Designing a nanobody against an EthD domain protein

The target, an EthD domain-containing protein from Actinomycetota, or one domain of it: MPAHVWTDTWKVKPGRVEDFVSLMEKFDGILTRLDVRPSYHTLVQELAGPGAGGGFNTFHHTFGYPSYEEYGKATDIFFADPEFEELFGVDALGPDAPCETVHGAIGQVVFMK

The starting nanobody: DVQLVESGGGSVQAGGSLRLSCAASGRLSRFYILAWFRQAPGKEREFVVAINGNSGRTSYADSVKGRFTISVDNAKDTVYLQMNSLKPEDTAVYYCAAIGKGFLSLGEYQYWGLGTQVTVSS

Folding the sequences together gives this model.
């Protein structure tokens, strides 16, 4: 059971969902290559509910590790990776990105059943 | 509780130089990306330059390439922007910004200073 998770919320630009999903799949591939696989890694498209915008362009991305220590070790490794730098470094897409961050945080799992 | 505080702004004539400083309230090593942005009156904020705190790799906007240089001093927890060959179009409020380690971002900055004014007269 992961004790600590990274969660972020992205608003994806019209017509850019495939690009965004590909980016997140590349990130997942980096975690495998570096042998820092999280306990789980999910990408969820928001469809409906109180507070949903109705545009179907909001995505929630989550990955987690068994402890804060394991999360820290993993991030130290993948943040140092040159391929990760190509995706999220100084040359990252910025205004031309397929999406923008709405929120991002590290959290603690209260329960998972 | 991270603060970024810019200083070194002022007025200069075209062709002159200025050096901006951005002091962090904590260790610079906690940031993945450090950057300068600027905003001229009536315009949107624009990217100037960024540096990866780990690798030292930089990316400059075309409009400042060759004239501006970003650097970091980890001992003083300070980021610098050396601005040479200044032009009137460089007149703007300059902001220091950062992306923390552990945060996924596609060029969207989490920490911002309050800005320092740079005015270049023709």
């Amino acid at each position: 059971m992961p004790a600590h998770v990274w969660t972020d919320t992205w608003k994806v630009k019209p017509g850019r969902v495939e690009d965004f999903v590909s980016l997140m799949e590349k990130f997942d591939g980096i975690l495998t290559r570096l042998d820092v696989r999280p306990s789980y890694h999910t990408l969820v498209q928001e469809l409906a509910g109180p507070g949903a915008g109705g545009g179907f362009n909001t995505f929630h991305h989550t990955f987690g590790y068994p402890s804060y220590e394991e999360y820290g070790k993993a991030t130290d490794i993948f943040f140092a990776d040159p391929e990760f730098e190509e995706l999220f470094g100084v040359d990252a897409l910025g205004p031309d990105a397929p999406c923008e961050t709405v929120h991002g945080a590290i959290g603690q799992v209260v329960f998972m059943k | 509780d991270v603060q970024l505080v810019e200083s070194g702004g002022g007025s200069v004539q075209a062709g002159g130089s200025l050096r901006l400083s951005c002091a962090a309230s904590g260790r610079l090593s906690r940031f993945y990306i450090l950057a300068w942005f600027r905003q001229a009156p009536g315009k949107e904020r624009e990217f100037v330059v960024a540096i990866n705190g780990n690798s030292g790799r930089t990316s400059y906007a075309d409009s400042v390439k060759g004239r501006f240089t970003i650097s970091v001093d980890n001992a003083k927890d300070t980021v610098y922007l050396q601005m040479n060959s200044l032009k009137p179009e460089d007149t703007a409020v300059y902001y220091c910004a950062a992306i923390g380690k552990g945060f996924l971002s596609l060029g969207e900055y989490q920490y911002w200073g309050l800005g320092t004014q740079v005015t270049v007269s023709s």

The site combines target helices carrying F79, F84, E85, F88 and V90 with strands carrying W6, W10 and T101. The binder's CDR1 and CDR2 loops meet the helices, while CDR3 reaches the strands. Numbering runs sequentially along each chain, not by an antibody scheme. All structures and binding outcomes here are computed predictions, never measured in an assay. Changes are always to the binder, and each variant is compared with the running best, initially the starting design.

Do S55R and R57T make a better or worse predicted binder? Worse. In CDR2, R55 replaces a hydrogen bond to target E85 with a salt bridge, but T57 gives up arginine's salt bridges to target E85 and E86 and its contact with V90. Moving the charge apparently does not repay those losses.

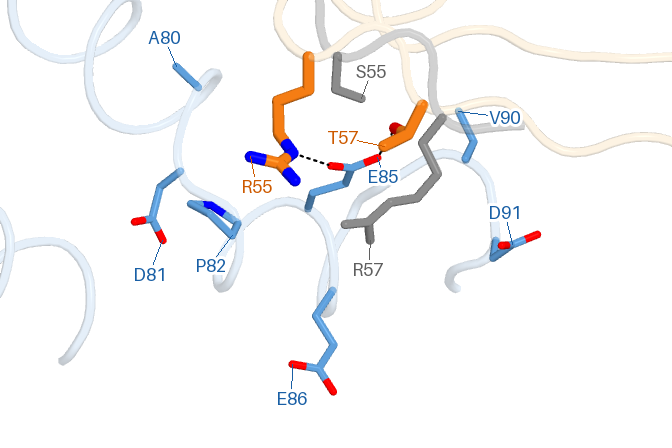
S55R and R57T near target E85, E86 and V90, with old side chains gray, new ones orange and target residues blue. Each close-up shows one of several predicted models, with close polar atoms joined by dashes; a bond that most other predictions lack is treated as absent in the text.

Are Y32F and A50M expected to enhance or reduce affinity? Reduce it. F32, in CDR1, spreads over more of the target's helical surface, but M50, in CDR2, loses alanine's contact with target V90. Binder S59 also leaves V90, so the larger residue at 50 may disturb the local fit.

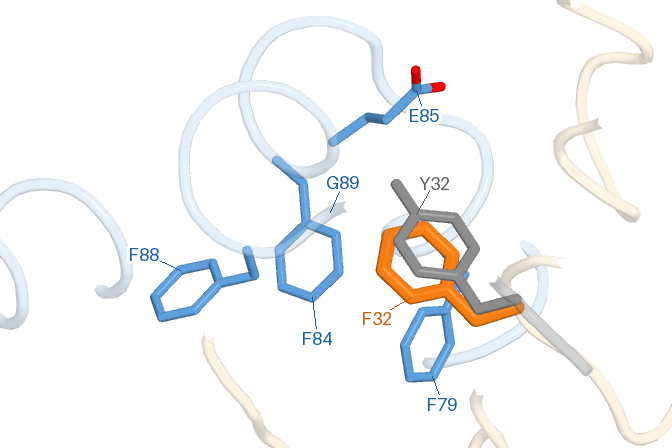
Y32F beside target F79, F84, E85, F88 and G89.

Suppose F103L and G107T are present in CDR3. Is predicted binding poorer? Yes. L103 still touches target W6, and T107 adds contacts with target L93 and E100 and a hydrogen bond to the T101 backbone. These gains do not explain the decline, though losing an aromatic ring or glycine's flexibility might.

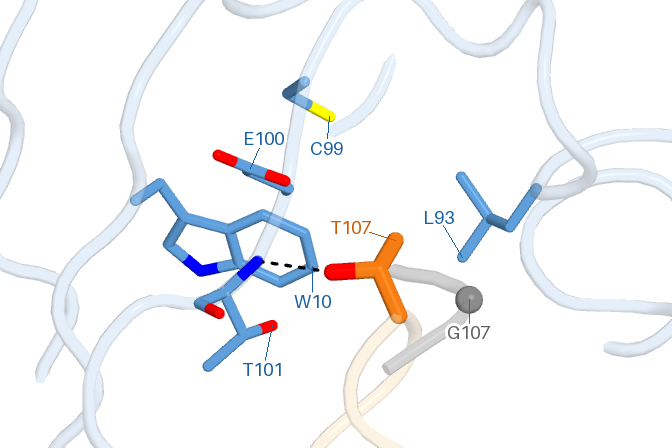
G107T near target L93, E100 and T101, with the old binder laid onto the new pose.

If we introduce F103R and L104F, does predicted binding go down? Yes, it drops. R103 stays against target W6. Binder L104 sits among target W10, F27, F84 and F88, and phenylalanine extends that reach to W6, H61 and F63. The ring may crowd this hydrophobic pocket, or the new charge may be unwelcome.

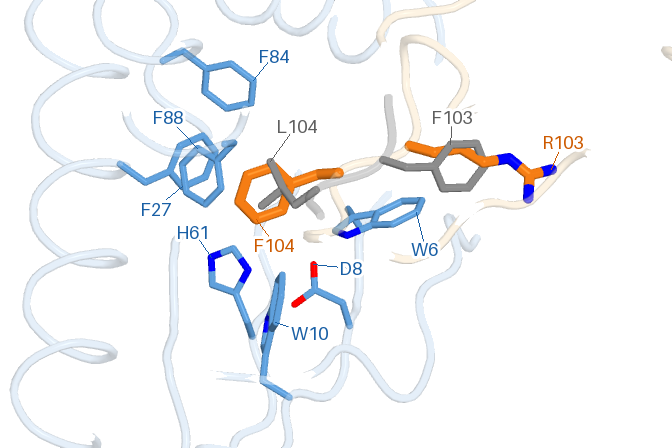
F103R and L104F among target W6, W10, F27, F84 and F88.

How do F103Y and L104F compare with the running best? Predicted binding is worse. Y103 keeps a ring against target W6 and adds target G104, while binder F104 again reaches further than leucine. With no new charge involved, suspicion shifts toward L104F, although it is not tested alone.

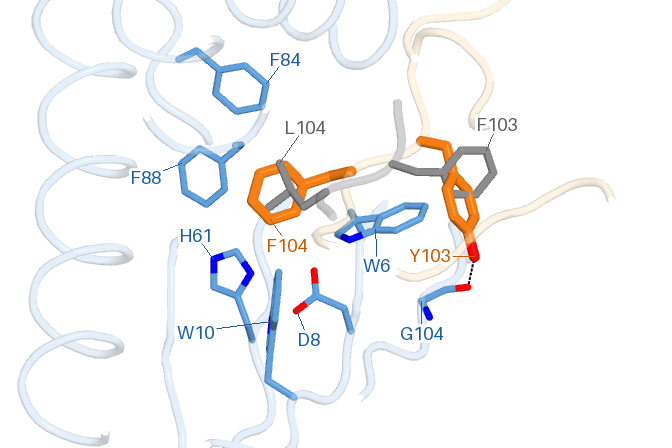
F103Y and L104F near target W6, W10, F88 and G104.

Should A50M with F103D raise or lower modelled affinity? It lowers it greatly. No reliable binding arrangement emerges, so the new contacts are unknown. Methionine may crowd target V90, and aspartate puts a charge where a ring lay against target W6.

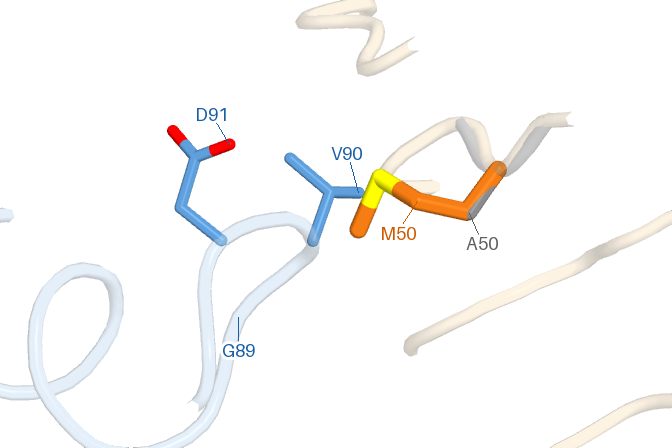
A50M near target G89, V90 and D91, with the variant laid onto the earlier design's pose.

With Y32T and L104F, would we expect a poorer binder? Yes, a far poorer one. Again the complex cannot be modelled with confidence. Threonine is probably too short to replace tyrosine against target F79 and F84, which could compound any crowding from binder F104.

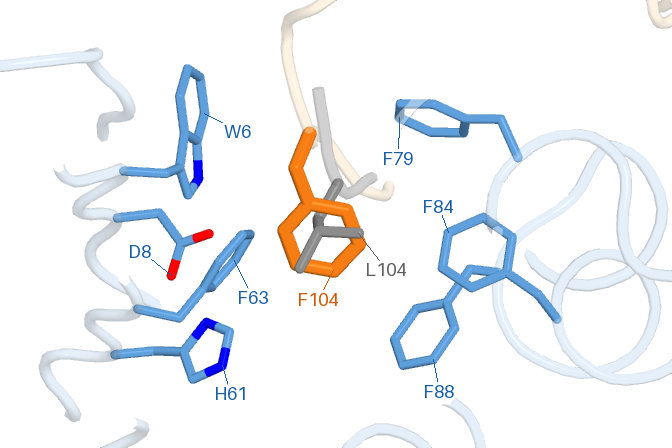
L104F near target W6, H61, F63, F84 and F88.

Does computed binding fall with I99L and F103Y? No, it rises, and this variant becomes the running best. In CDR3, neither residue at 99 touches the target steadily, and Y103 meets target W6 as phenylalanine did. Binder N52 gains contact with target V90. Leucine may subtly reshape the loop, but the contacts explain little and neither change can be credited alone.

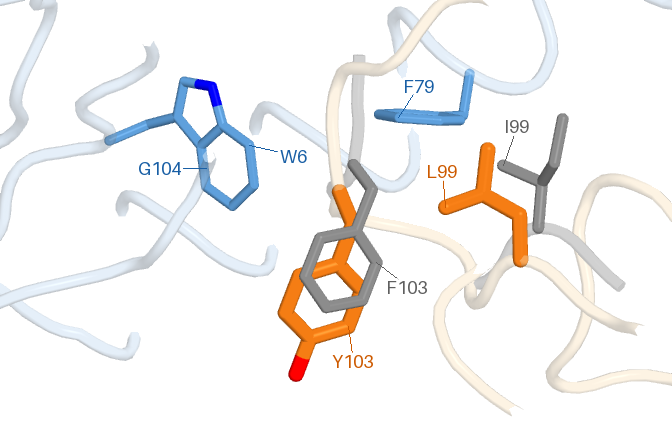
I99L and F103Y with target W6, F79 and G104.

Is a binder with Y32H and E108G predicted to be better, worse or equivalent? Far worse. H32 keeps target F79 but loses F84 and G89, and binder S55 loses its hydrogen bond to target E85. Since E108, in CDR3, only grazed target T101, the smaller, more polar ring at 32 is the likelier cause, though unproven.

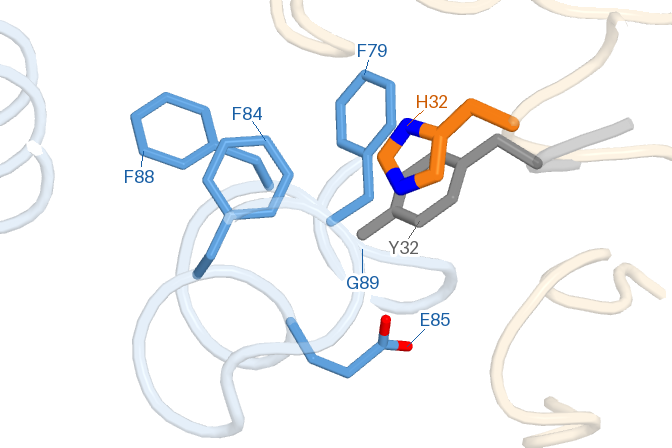
Y32H beside target F79, F84 and G89.

Is R57Y expected to strengthen or weaken binding? To weaken it greatly. In the running best, binder R57 forms a salt bridge with target D91. Tyrosine cannot supply that charge, and no dependable placement is found. This single change suggests that the acidic patch favors a positive partner here.

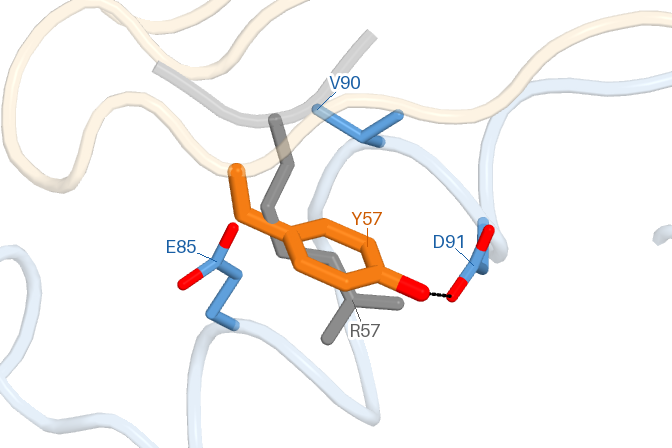
R57Y near target E85, V90 and D91.

Suppose CDR3 carries L106M. Does predicted binding suffer? No, it improves, and the change is kept. M106 preserves leucine's contacts with target W10 and F88 and its backbone hydrogen bonds to T101, while trading A92 for C99. A longer, flexible nonpolar chain seems to fit this pocket better.

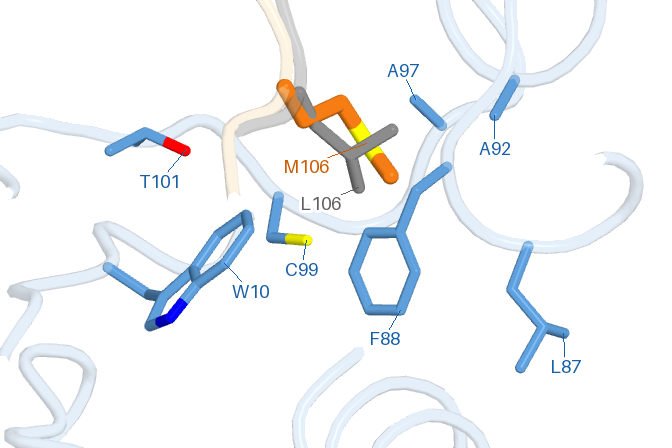
L106M among target W10, F88, A92, C99 and T101.

If we add S59G, does modelled binding go down? Yes, it drops. Serine in this CDR2 position rests against target V90, which glycine only brushes, and binder N52 loses V90 too. Even a small side chain appears to help hold this patch together.

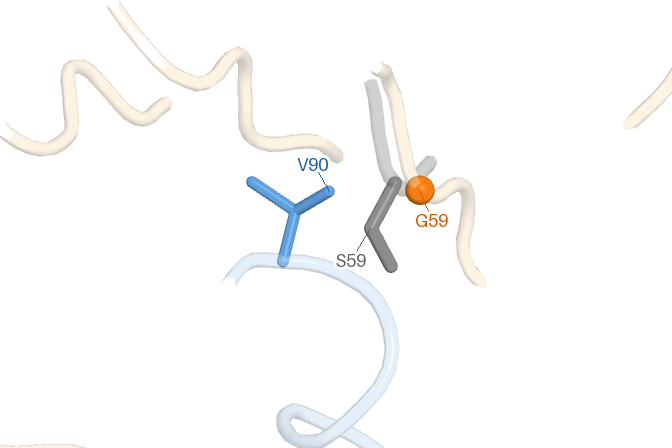
S59G beside target V90.

Does M106R give a better or worse predicted binder? Worse. Arginine keeps the backbone bonds to target T101, reaches L23 and hydrogen-bonds to the L87 backbone, but loses F88 and C99. Binder L104 also leaves target W10. One new hydrogen bond probably cannot pay for placing a charge in hydrophobic surroundings.

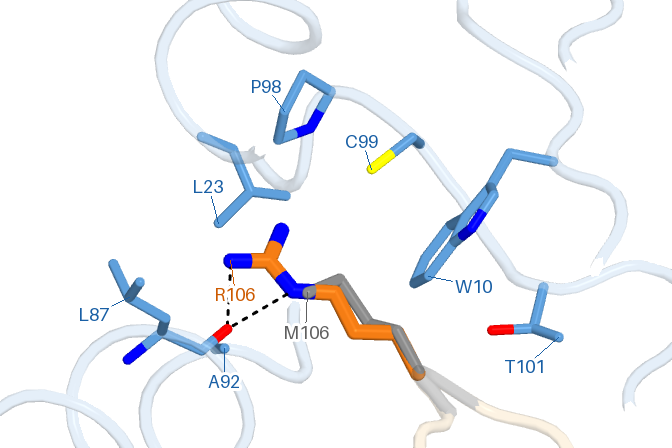
M106R near target W10, L23, L87, C99 and T101.

Are I33V and S59M expected to enhance or reduce affinity? Enhance it, and both join the running best. V33, in CDR1, keeps target G89 and exchanges V90 for L93, while M59 covers V90 and reaches D91. Binder Y32 gains a hydrogen bond to the target E85 backbone, and framework F47 meets target G94, although binder G102 loses its bond to target Y71. The pair may let the loops settle more snugly.

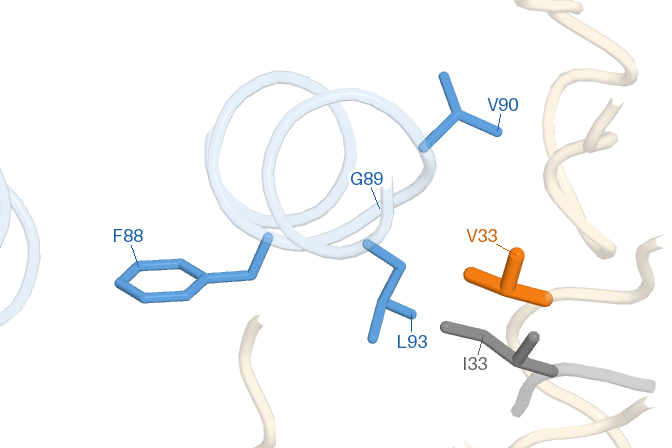
I33V near target G89, V90 and L93.

Would Y32D and S55D make a poorer binder in the prediction? Yes, a far poorer one. No trustworthy complex emerges. The binder loses its ring against target F79 and F84, and both new aspartates replace residues that hydrogen-bonded to target E85. Repulsion from that glutamate is plausible.

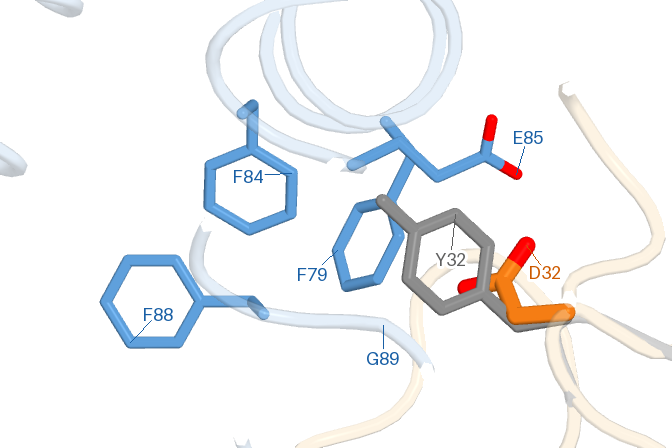
Y32D near target F79, F84 and E85, with the variant laid onto the earlier design's pose.

If we introduce A50K, does computed binding drop? Yes, sharply. Lysine forms salt bridges with target E85 and D91 but gives up alanine's contact with V90. The binder shifts, and its Y32 loses target F84 and E85. As with methionine, a long side chain here seems to disrupt the fit, even with complementary charge.

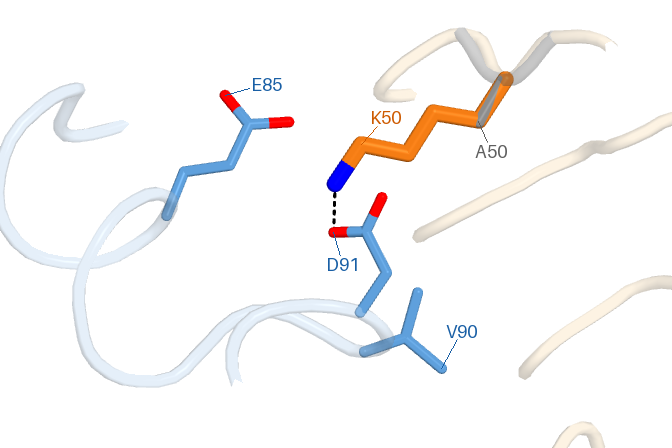
A50K near target E85, V90 and D91, with the old binder laid onto the new pose.

Are I51V and M106Y better, worse or equivalent for predicted binding? Far worse. Position 51, in CDR2, only skims target V90 either way. Y106 keeps target W10 and F88 and hydrogen-bonds to the L87 backbone, but loses F20 and P98, which methionine reaches in the running best. Binder Y32 also loses target E85. The rigid ring may fit poorly, though I51V could contribute.

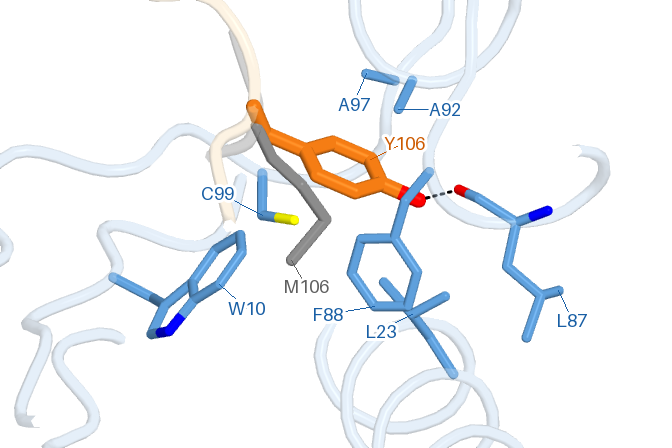
M106Y among target W10, L23, L87, F88 and C99.

The best design overall carries I33V, S59M, I99L, F103Y and L106M. It is predicted to bind far better than the start, with a confidently modelled interface.

Its sequence: DVQLVESGGGSVQAGGSLRLSCAASGRLSRFYVLAWFRQAPGKEREFVVAINGNSGRTMYADSVKGRFTISVDNAKDTVYLQMNSLKPEDTAVYYCAALGKGYLSMGEYQYWGLGTQVTVSS

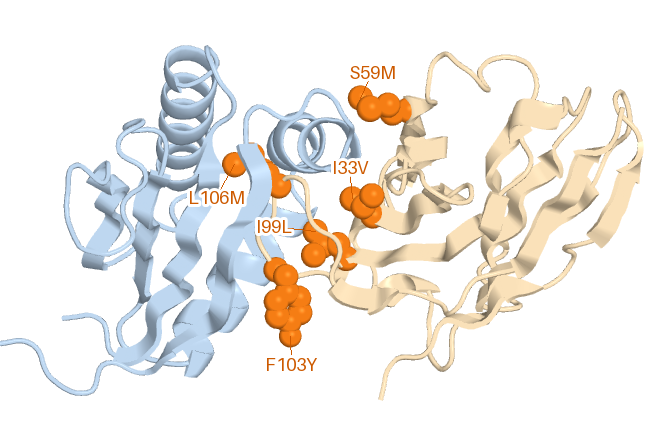
The whole final complex, with the target pale blue, the binder pale orange and side chains that differ from the start as orange spheres.

For this target, the predictions favor flexible nonpolar side chains in the pocket around target W10 and F88: leucine at binder 104 and methionine at 106, whose backbone pairs with target T101. They favor tyrosine at binder 32 against target F79 and F84, and at 103 against W6, alongside leucine at 99. Around target V90 and L93, they favor a small alanine at binder 50, with valine at 33 and methionine at 59 as a pair. The target's acidic residues appear best served by serine at binder 55, hydrogen-bonding to E85, and arginine at 57, pairing with D91.

The predictions disfavor long side chains at binder 50, losing arginine at 57, glycine at 59 and arginine at 106. Less certainly, since these changes come only in pairs, they disfavor replacing Y32, rings at 104 or 106, and aspartate at 55 or 103. An added contact or salt bridge is no guarantee of better predicted binding when it disturbs the surrounding fit.